The target is D-alanine--poly(phosphoribitol) ligase subunit 2 from Clostridiaceae bacterium.

Target sequence: MYQLSEEQKNTLDELILEICEEEEVINNPDLDWFELDYMDSLSFVELIVDLSDAFDIVITPTEFEREEVSTLRKVEAIVCEKLAEKA

Starting nanobody (VHH), numbered sequentially along the chain: QVQLVESGGGLVQAGGSLRLSCAASGYIRGIRIMGWFRQAPGKEREGVAAMRPVIGKTLYADSVKGRFTISRDKGKNTVYLQMDSLKPEDTATYYCAAERRFRKRPPEIQWGQGTQVTVSS

Predicted starting complex, target first:
């Protein structure tokens, strides 16, 4: 199972913070950023593009239901899964 | 407010190289893009190079592609502009710029004071 390096984790956190602006989404991995209005559908698409570029992976917006991508823990798991698939 | 400090300008002969540095300090949260602009006397300020520091993506003006390289210092908000194969037409004041992103308002651009690059024939 792929685990992010320290540098990869920092990149993931920074990309999420560029959108959410609130460190609580990083400090509380199960905090739902859609419920808090820190992220919406448009900005989530932006995050997907940034993640795909940063990690050289492919994530499409239609792959996941909203509740599957609502927290740091869930998105990190997706990135790890995608990285494992290309390895 | 974010503060941008450029350094590394100077006088160089055509064909030579210079490396510019831009260090960001102060309130650096939200900086999404950093880059370089230049302005020659009597001309409008033009973009030269830009990057997304977090992901490393870069963009260059056509006039400098293959000669200039933008890069960053790992773990710091410092970007560099390596300028090779310099031409007299590259003579200008070079300005560092940082774009800050905000969730609920337009992005803002902060500018440095500029550093002079002079390329002699």
């Amino acid at each position: 199972m792929y685990q992010l390096s320290e540098e990869q984790k920092n990149t993931l956190d920074e990309l999420i913070l560029e959108i959410c602006e609130e460190e609580e989404v990083i400090n509380n991995p199960d905090l739902d950023w859609f419920e808090l209005d820190y992220m919406d559908s448009l900005s989530f698409v932006e995050l997907i593009v940034d993640l795909s570029d940063a990690f050289d992976i492919v994530i499409t917006p239609t792959e996941f239901e909203r509740e599957e991508v609502s927290t740091l823990r869930k998105v990190e798991a997706i990135v790890c899964e995608k990285l494992a698939e290309k390895a | 407010q974010v503060q941008l400090v450029e350094s590394g300008g100077g006088l160089v002969q055509a064909g030579g190289s210079l490396r510019l540095s831009c260090a960001a300090s102060g309130y650096i949260r939200g900086i999404r893009i950093m880059g370089w602009f230049r302005q020659a006397p009597g001309k409008e300020r033009e973009g030269v190079a830009a990057m997304r520091p977090v992901i490393g993506k870069t963009l260059y003006a056509d006039s400098v592609k293959g000669r200039f390289t933008i890069s960053r210092d790992k773990g710091k908000n410092t970007v560099y502009l390596q300028m090779d194969s310099l031409k007299p037409e590259d003579t200008a004041t070079y300005y560092c710029a940082a774009e800050r992103r905000f969730r609920k308002r337009p992005p803002e651009i902060q500018w440095g004071q500029g550093t002079q690059v002079t390329v002699s024939s």

All structures and outcomes here are predictions from a structural model and have not been checked by experiment.

## Trial 1: R103N

The CDR3 mutation R103N is computed to be strongly unfavorable. The binder's R103 forms a salt bridge with target E21, packs against E21 and Y38, and hydrogen-bonds to the backbone of C20, while its own backbone hydrogen-bonds to E21. With asparagine, the model cannot place the binder reliably. The shorter, neutral side chain probably cannot stand in for arginine's reach and charge.

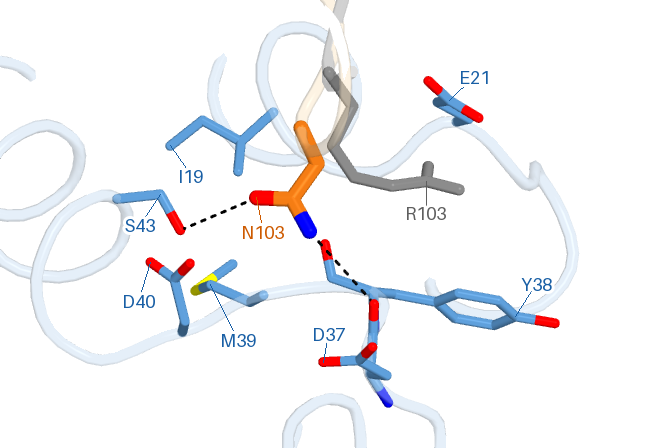
R103N near target E21, D37 and Y38, with the old side chain in gray, the new one in orange and target residues in blue. Here and below, any dashes link polar atoms that lie close in one sampled model; the text goes by what most predictions agree on, which may be fewer bonds.

## Trial 2: R32S

In CDR1, R32S is computed to be very unfavorable. The binder's R32 makes a salt bridge with E46 on a target helix, and the serine variant has no dependable binding pose. Serine is small and uncharged, so the likely cause is the loss of a positive charge that reaches this acidic surface.

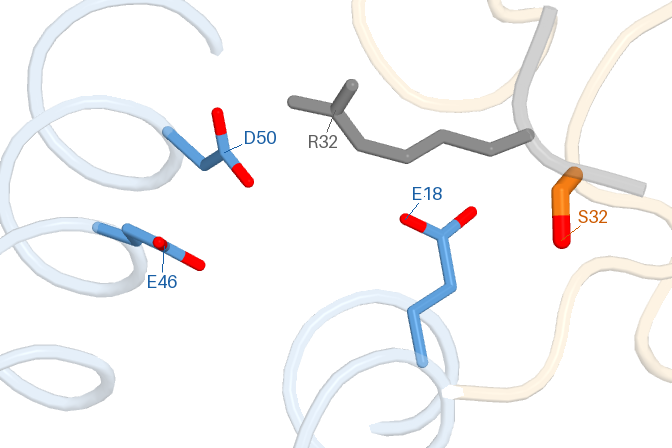
R32S with target E18, E46 and D50.

## Trial 3: I55W

Enlarging a CDR2 side chain with I55W is computed to be highly unfavorable. The binder's I55 rests against L15 and A54, two nonpolar residues on the target's helices. With tryptophan, the model finds no convincing complex, perhaps because the broad, rigid ring does not fit there.

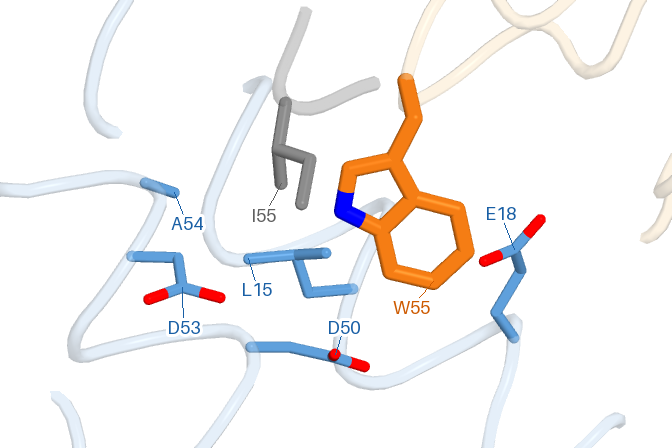
I55W with target L15, E18, D50, D53 and A54.

## Trial 4: I55A

Shrinking the same residue with I55A is also computed to be strongly unfavorable. The pose again becomes uncertain, and a lone methyl group is probably too small to cover target L15 and A54 as isoleucine does. Together with the tryptophan result, this suggests that size matters here as well as hydrophobicity.

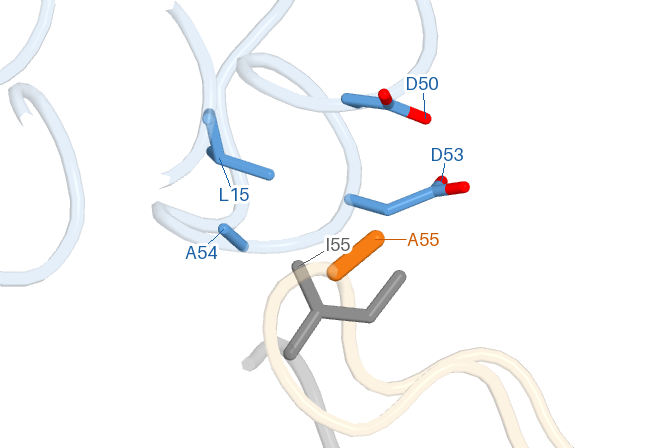
I55A with target L15, D50, D53 and A54.

## Trial 5: R103V

R103V, in CDR3, is computed to be unfavorable. Valine packs against target D40 but keeps none of arginine's contacts with C20, E21 and Y38. Elsewhere, the binder's R29 gains a salt bridge with target E14, and its R32 and V54 settle against E18. These additions apparently do not make up for the lost polar network.

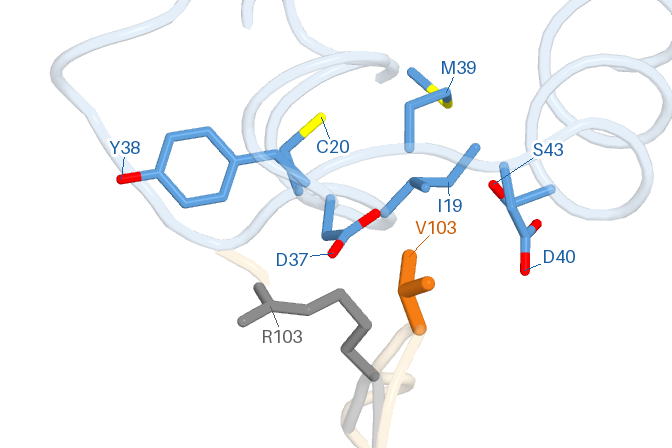
R103V with target C20, D37, Y38 and D40.

## Trial 6: K57E

The CDR2 charge reversal K57E is computed to be unfavorable. The binder's K57 lies against target D53 and forms a salt bridge with it. Glutamate, which D53 would be expected to repel, makes no lasting contact, and nearby I55 loses its packing on target L15 and A54. CDR1 contacts change too: the binder's R29 trades its salt bridge with target E23 for one with E14, while Y27 packs against and hydrogen-bonds to E23.

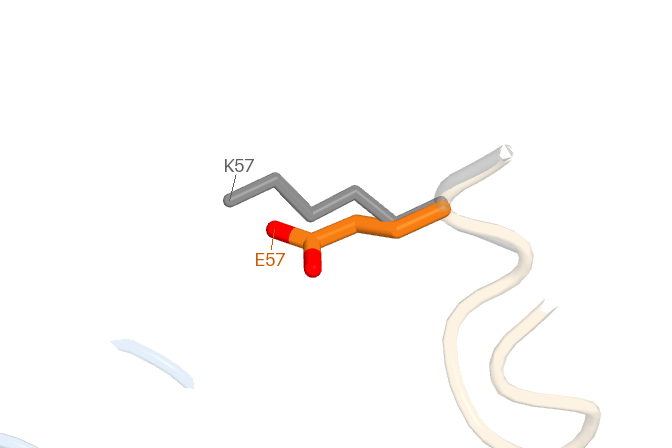
K57E, with the old binder laid onto the new pose and no target residue close enough to draw.

## Trial 7: V54I

V54I adds one carbon in CDR2 and is computed to be favorable. Valine packs against E14 and L15 on a target helix; isoleucine keeps both and also reaches E18, about one turn farther along. The binder's R32 now lies against E18 too, and I55 extends its packing to target D50 and D53. The larger side chain plausibly fills the interface better, since even glutamates offer nonpolar stems to pack on. V54I is carried into the parent sequence.

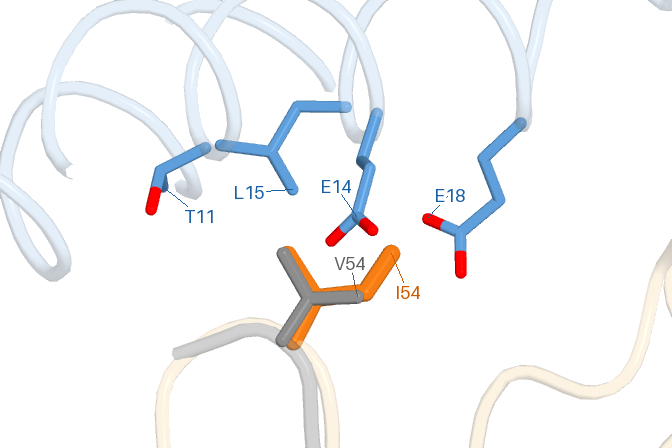
V54I with target T11, E14, L15 and E18.

## Trial 8: I54K

Placing lysine at that position, I54K, is computed to be very unfavorable. Isoleucine's packing on target E14, L15 and E18 gives way to a complex the model cannot resolve with confidence. Despite the neighboring glutamates, this spot seems to need a branched nonpolar group, possibly because a charge would be partly buried against L15.

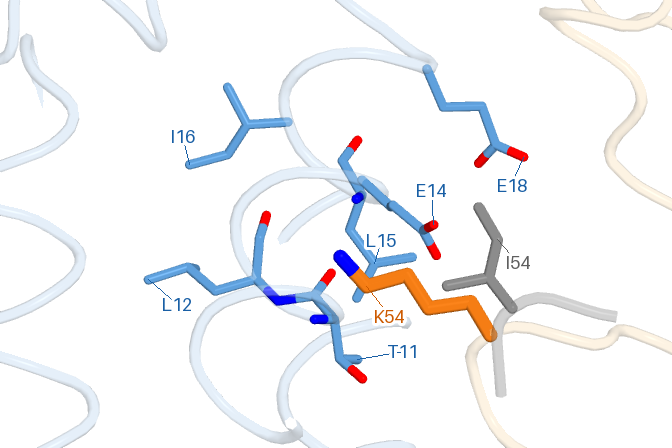
I54K laid onto the earlier design's pose, with target E14, L15 and E18.

## Trial 9: R103Q

For R103Q in CDR3, the effect is computed to be unfavorable. Glutamine retains the hydrogen bond from the binder's backbone to target E21 and adds one to the backbone of Y38. It loses the bond to the C20 backbone and the packing on E21 and Y38. With asparagine and valine also falling short, the position appears to depend on arginine's long chain and charged, hydrogen-bonding tip.

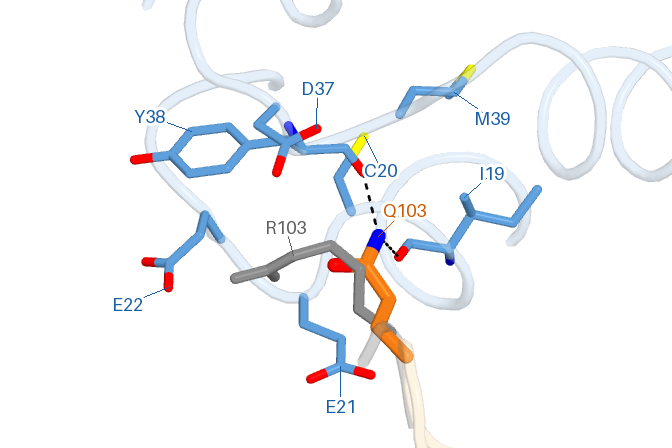
R103Q with target C20, E21 and Y38.

## Trial 10: R101G

Removing a CDR3 side chain with R101G is computed to be strongly unfavorable. The salt bridge from the binder's R101 to target E46 disappears, and glycine only grazes E18 and E21. The binder's R103 also loses its bond to the C20 backbone, and I55 its packing on D50 and D53. New contacts, from R29 to target E14 and L17 and from F102 to E21, do not compensate. Besides removing a charge, glycine may loosen the loop.

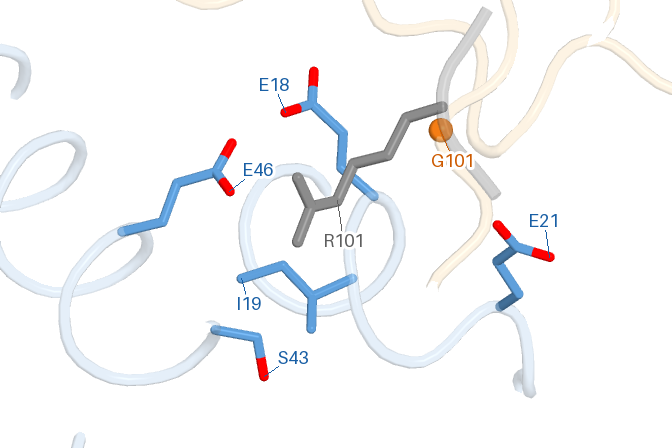
R101G with target E18, E21 and E46.

## Trial 11: R29N

The CDR1 mutation R29N is computed to be about neutral. Arginine's salt bridge with target E23 is lost, and asparagine finds no stable partner. That bridge seems to contribute little, so not every charge pair is equally valuable. The parent sequence keeps R29.

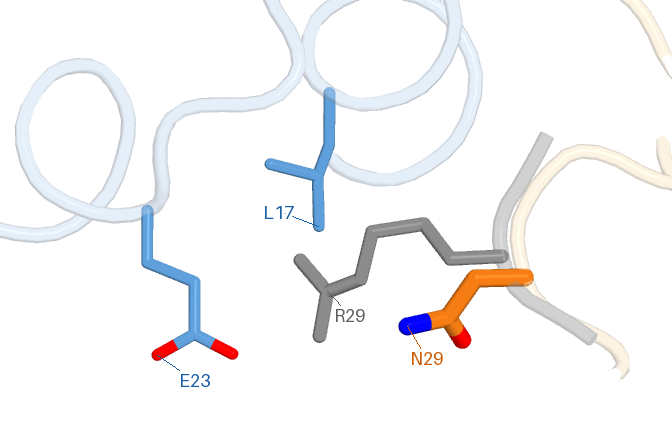
R29N with target L17 and E23.

## Trial 12: I31T

I31T, also in CDR1, is computed to make little difference. Isoleucine and threonine both only brush target E18, which probably explains the tolerance. A salt bridge between the binder's framework residue K74 and target E7 drops out without evident cost. The mutation is not carried forward.

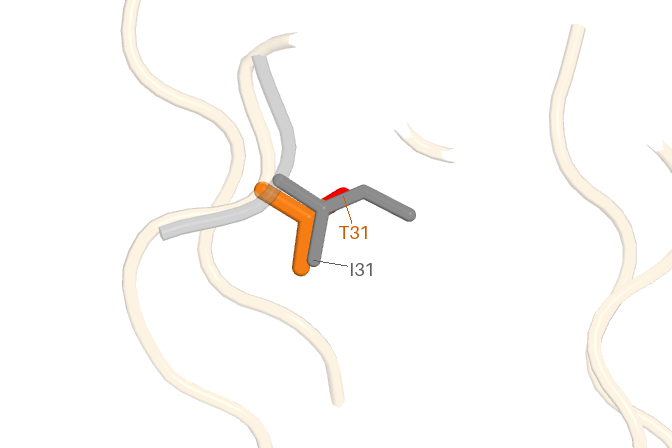
I31T, with no target residue close enough to draw.

## Trial 13: I55L

The conservative CDR2 mutation I55L is computed to be unfavorable. Leucine still packs against target L15 and A54, but lacks the contacts with D50 and D53 that isoleucine makes in the parent sequence. The two side chains are the same size and branch at different points, which suggests that shape matters here too.

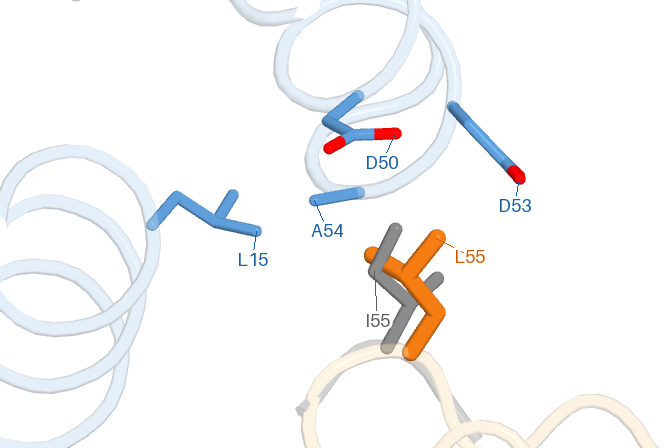
I55L with target L15, D50, D53 and A54.

## Trial 14: R52W

R52W in CDR2 is computed to be highly unfavorable. The binder's R52 forms salt bridges with both E18 and D50 on the target's helices, and the tryptophan variant yields no trustworthy pose. A bulky, neutral ring can replace neither bridge and may leave the two carboxylates without a nearby countercharge.

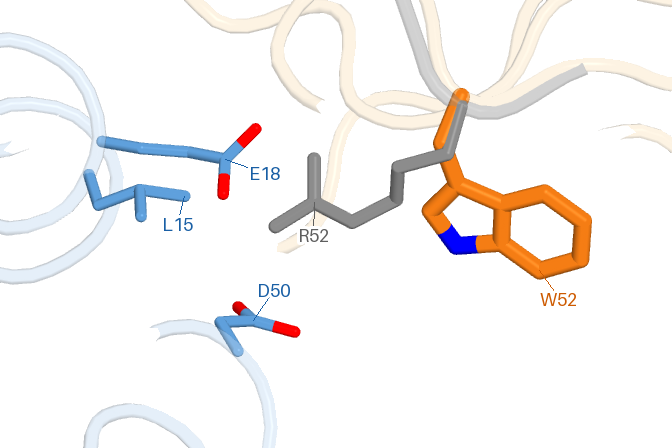
R52W laid onto the earlier design's pose, with target L15, E18 and D50.

## Trial 15: K57G

Another CDR2 mutation, K57G, is computed to be very unfavorable. Glycine has no side chain to reproduce lysine's packing and salt bridge with target D53, and the binder's placement becomes uncertain. Both this and K57E point to a need for positive charge here. The larger penalty with glycine might reflect added backbone flexibility.

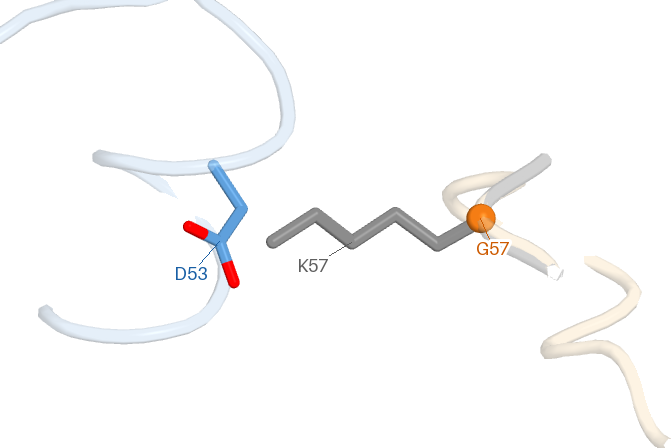
K57G laid onto the earlier design's pose, with target D53.

## Trial 16: P53L

P53L, in CDR2, is computed to be strongly favorable. Neither proline nor leucine makes sustained contact with the target. Elsewhere, the binder's R32 gains a salt bridge with target E18, and F102 packs against E21. Meanwhile R29 loses its bridge to E23, and I55 its packing on D50 and D53, so those contacts are evidently not essential. The contacts alone do not explain so large a gain, though removing proline's backbone constraint may let R52 and I54, on either side, sit better. P53L joins the parent sequence.

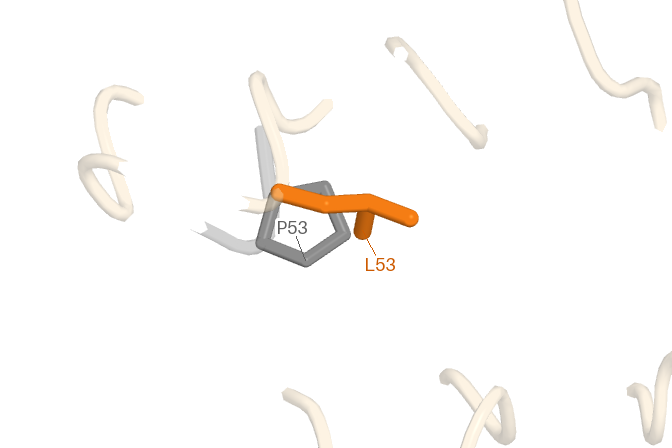
P53L, with no target residue close enough to draw.

## The resulting design

The best design combines V54I and P53L. It is computed to be far more favorable than the starting nanobody, and its interface is predicted with confidence.

Final sequence: QVQLVESGGGLVQAGGSLRLSCAASGYIRGIRIMGWFRQAPGKEREGVAAMRLIIGKTLYADSVKGRFTISRDKGKNTVYLQMDSLKPEDTATYYCAAERRFRKRPPEIQWGQGTQVTVSS

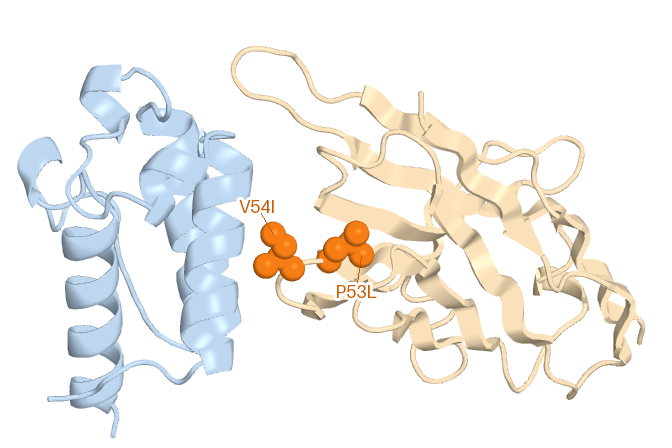
The whole final complex, with the target in pale blue, the binder in pale orange and the side chains changed by V54I and P53L as orange spheres.

## What the target wants

The predictions favor a binder that meets the target's acidic surface with long, positively charged side chains. In the final design, the binder's R52 bridges target E18 and D50, R32 pairs with E18, K57 with D53, and R101 with E46. R103 hydrogen-bonds to the C20 backbone and, through its own backbone, to E21, and it packs against Y38. Binder F102 on target E21 and K104 paired with D37 add contacts whose importance is untested.

Among these charges, the predictions favor closely fitted nonpolar residues: isoleucine at binder position 54 against target E14, L15 and E18, and isoleucine at 55 against L15 and A54. Leucine is preferred to proline at 53, apparently for indirect reasons, while positions 29 and 31 tolerate the polar replacements tried.

The changes predicted to weaken binding, and so to be avoided, are removing the positive charge at 32, 52, 57, 101 or 103, reversing it at 57, placing lysine at 54, and altering the size or branching of isoleucine at 55.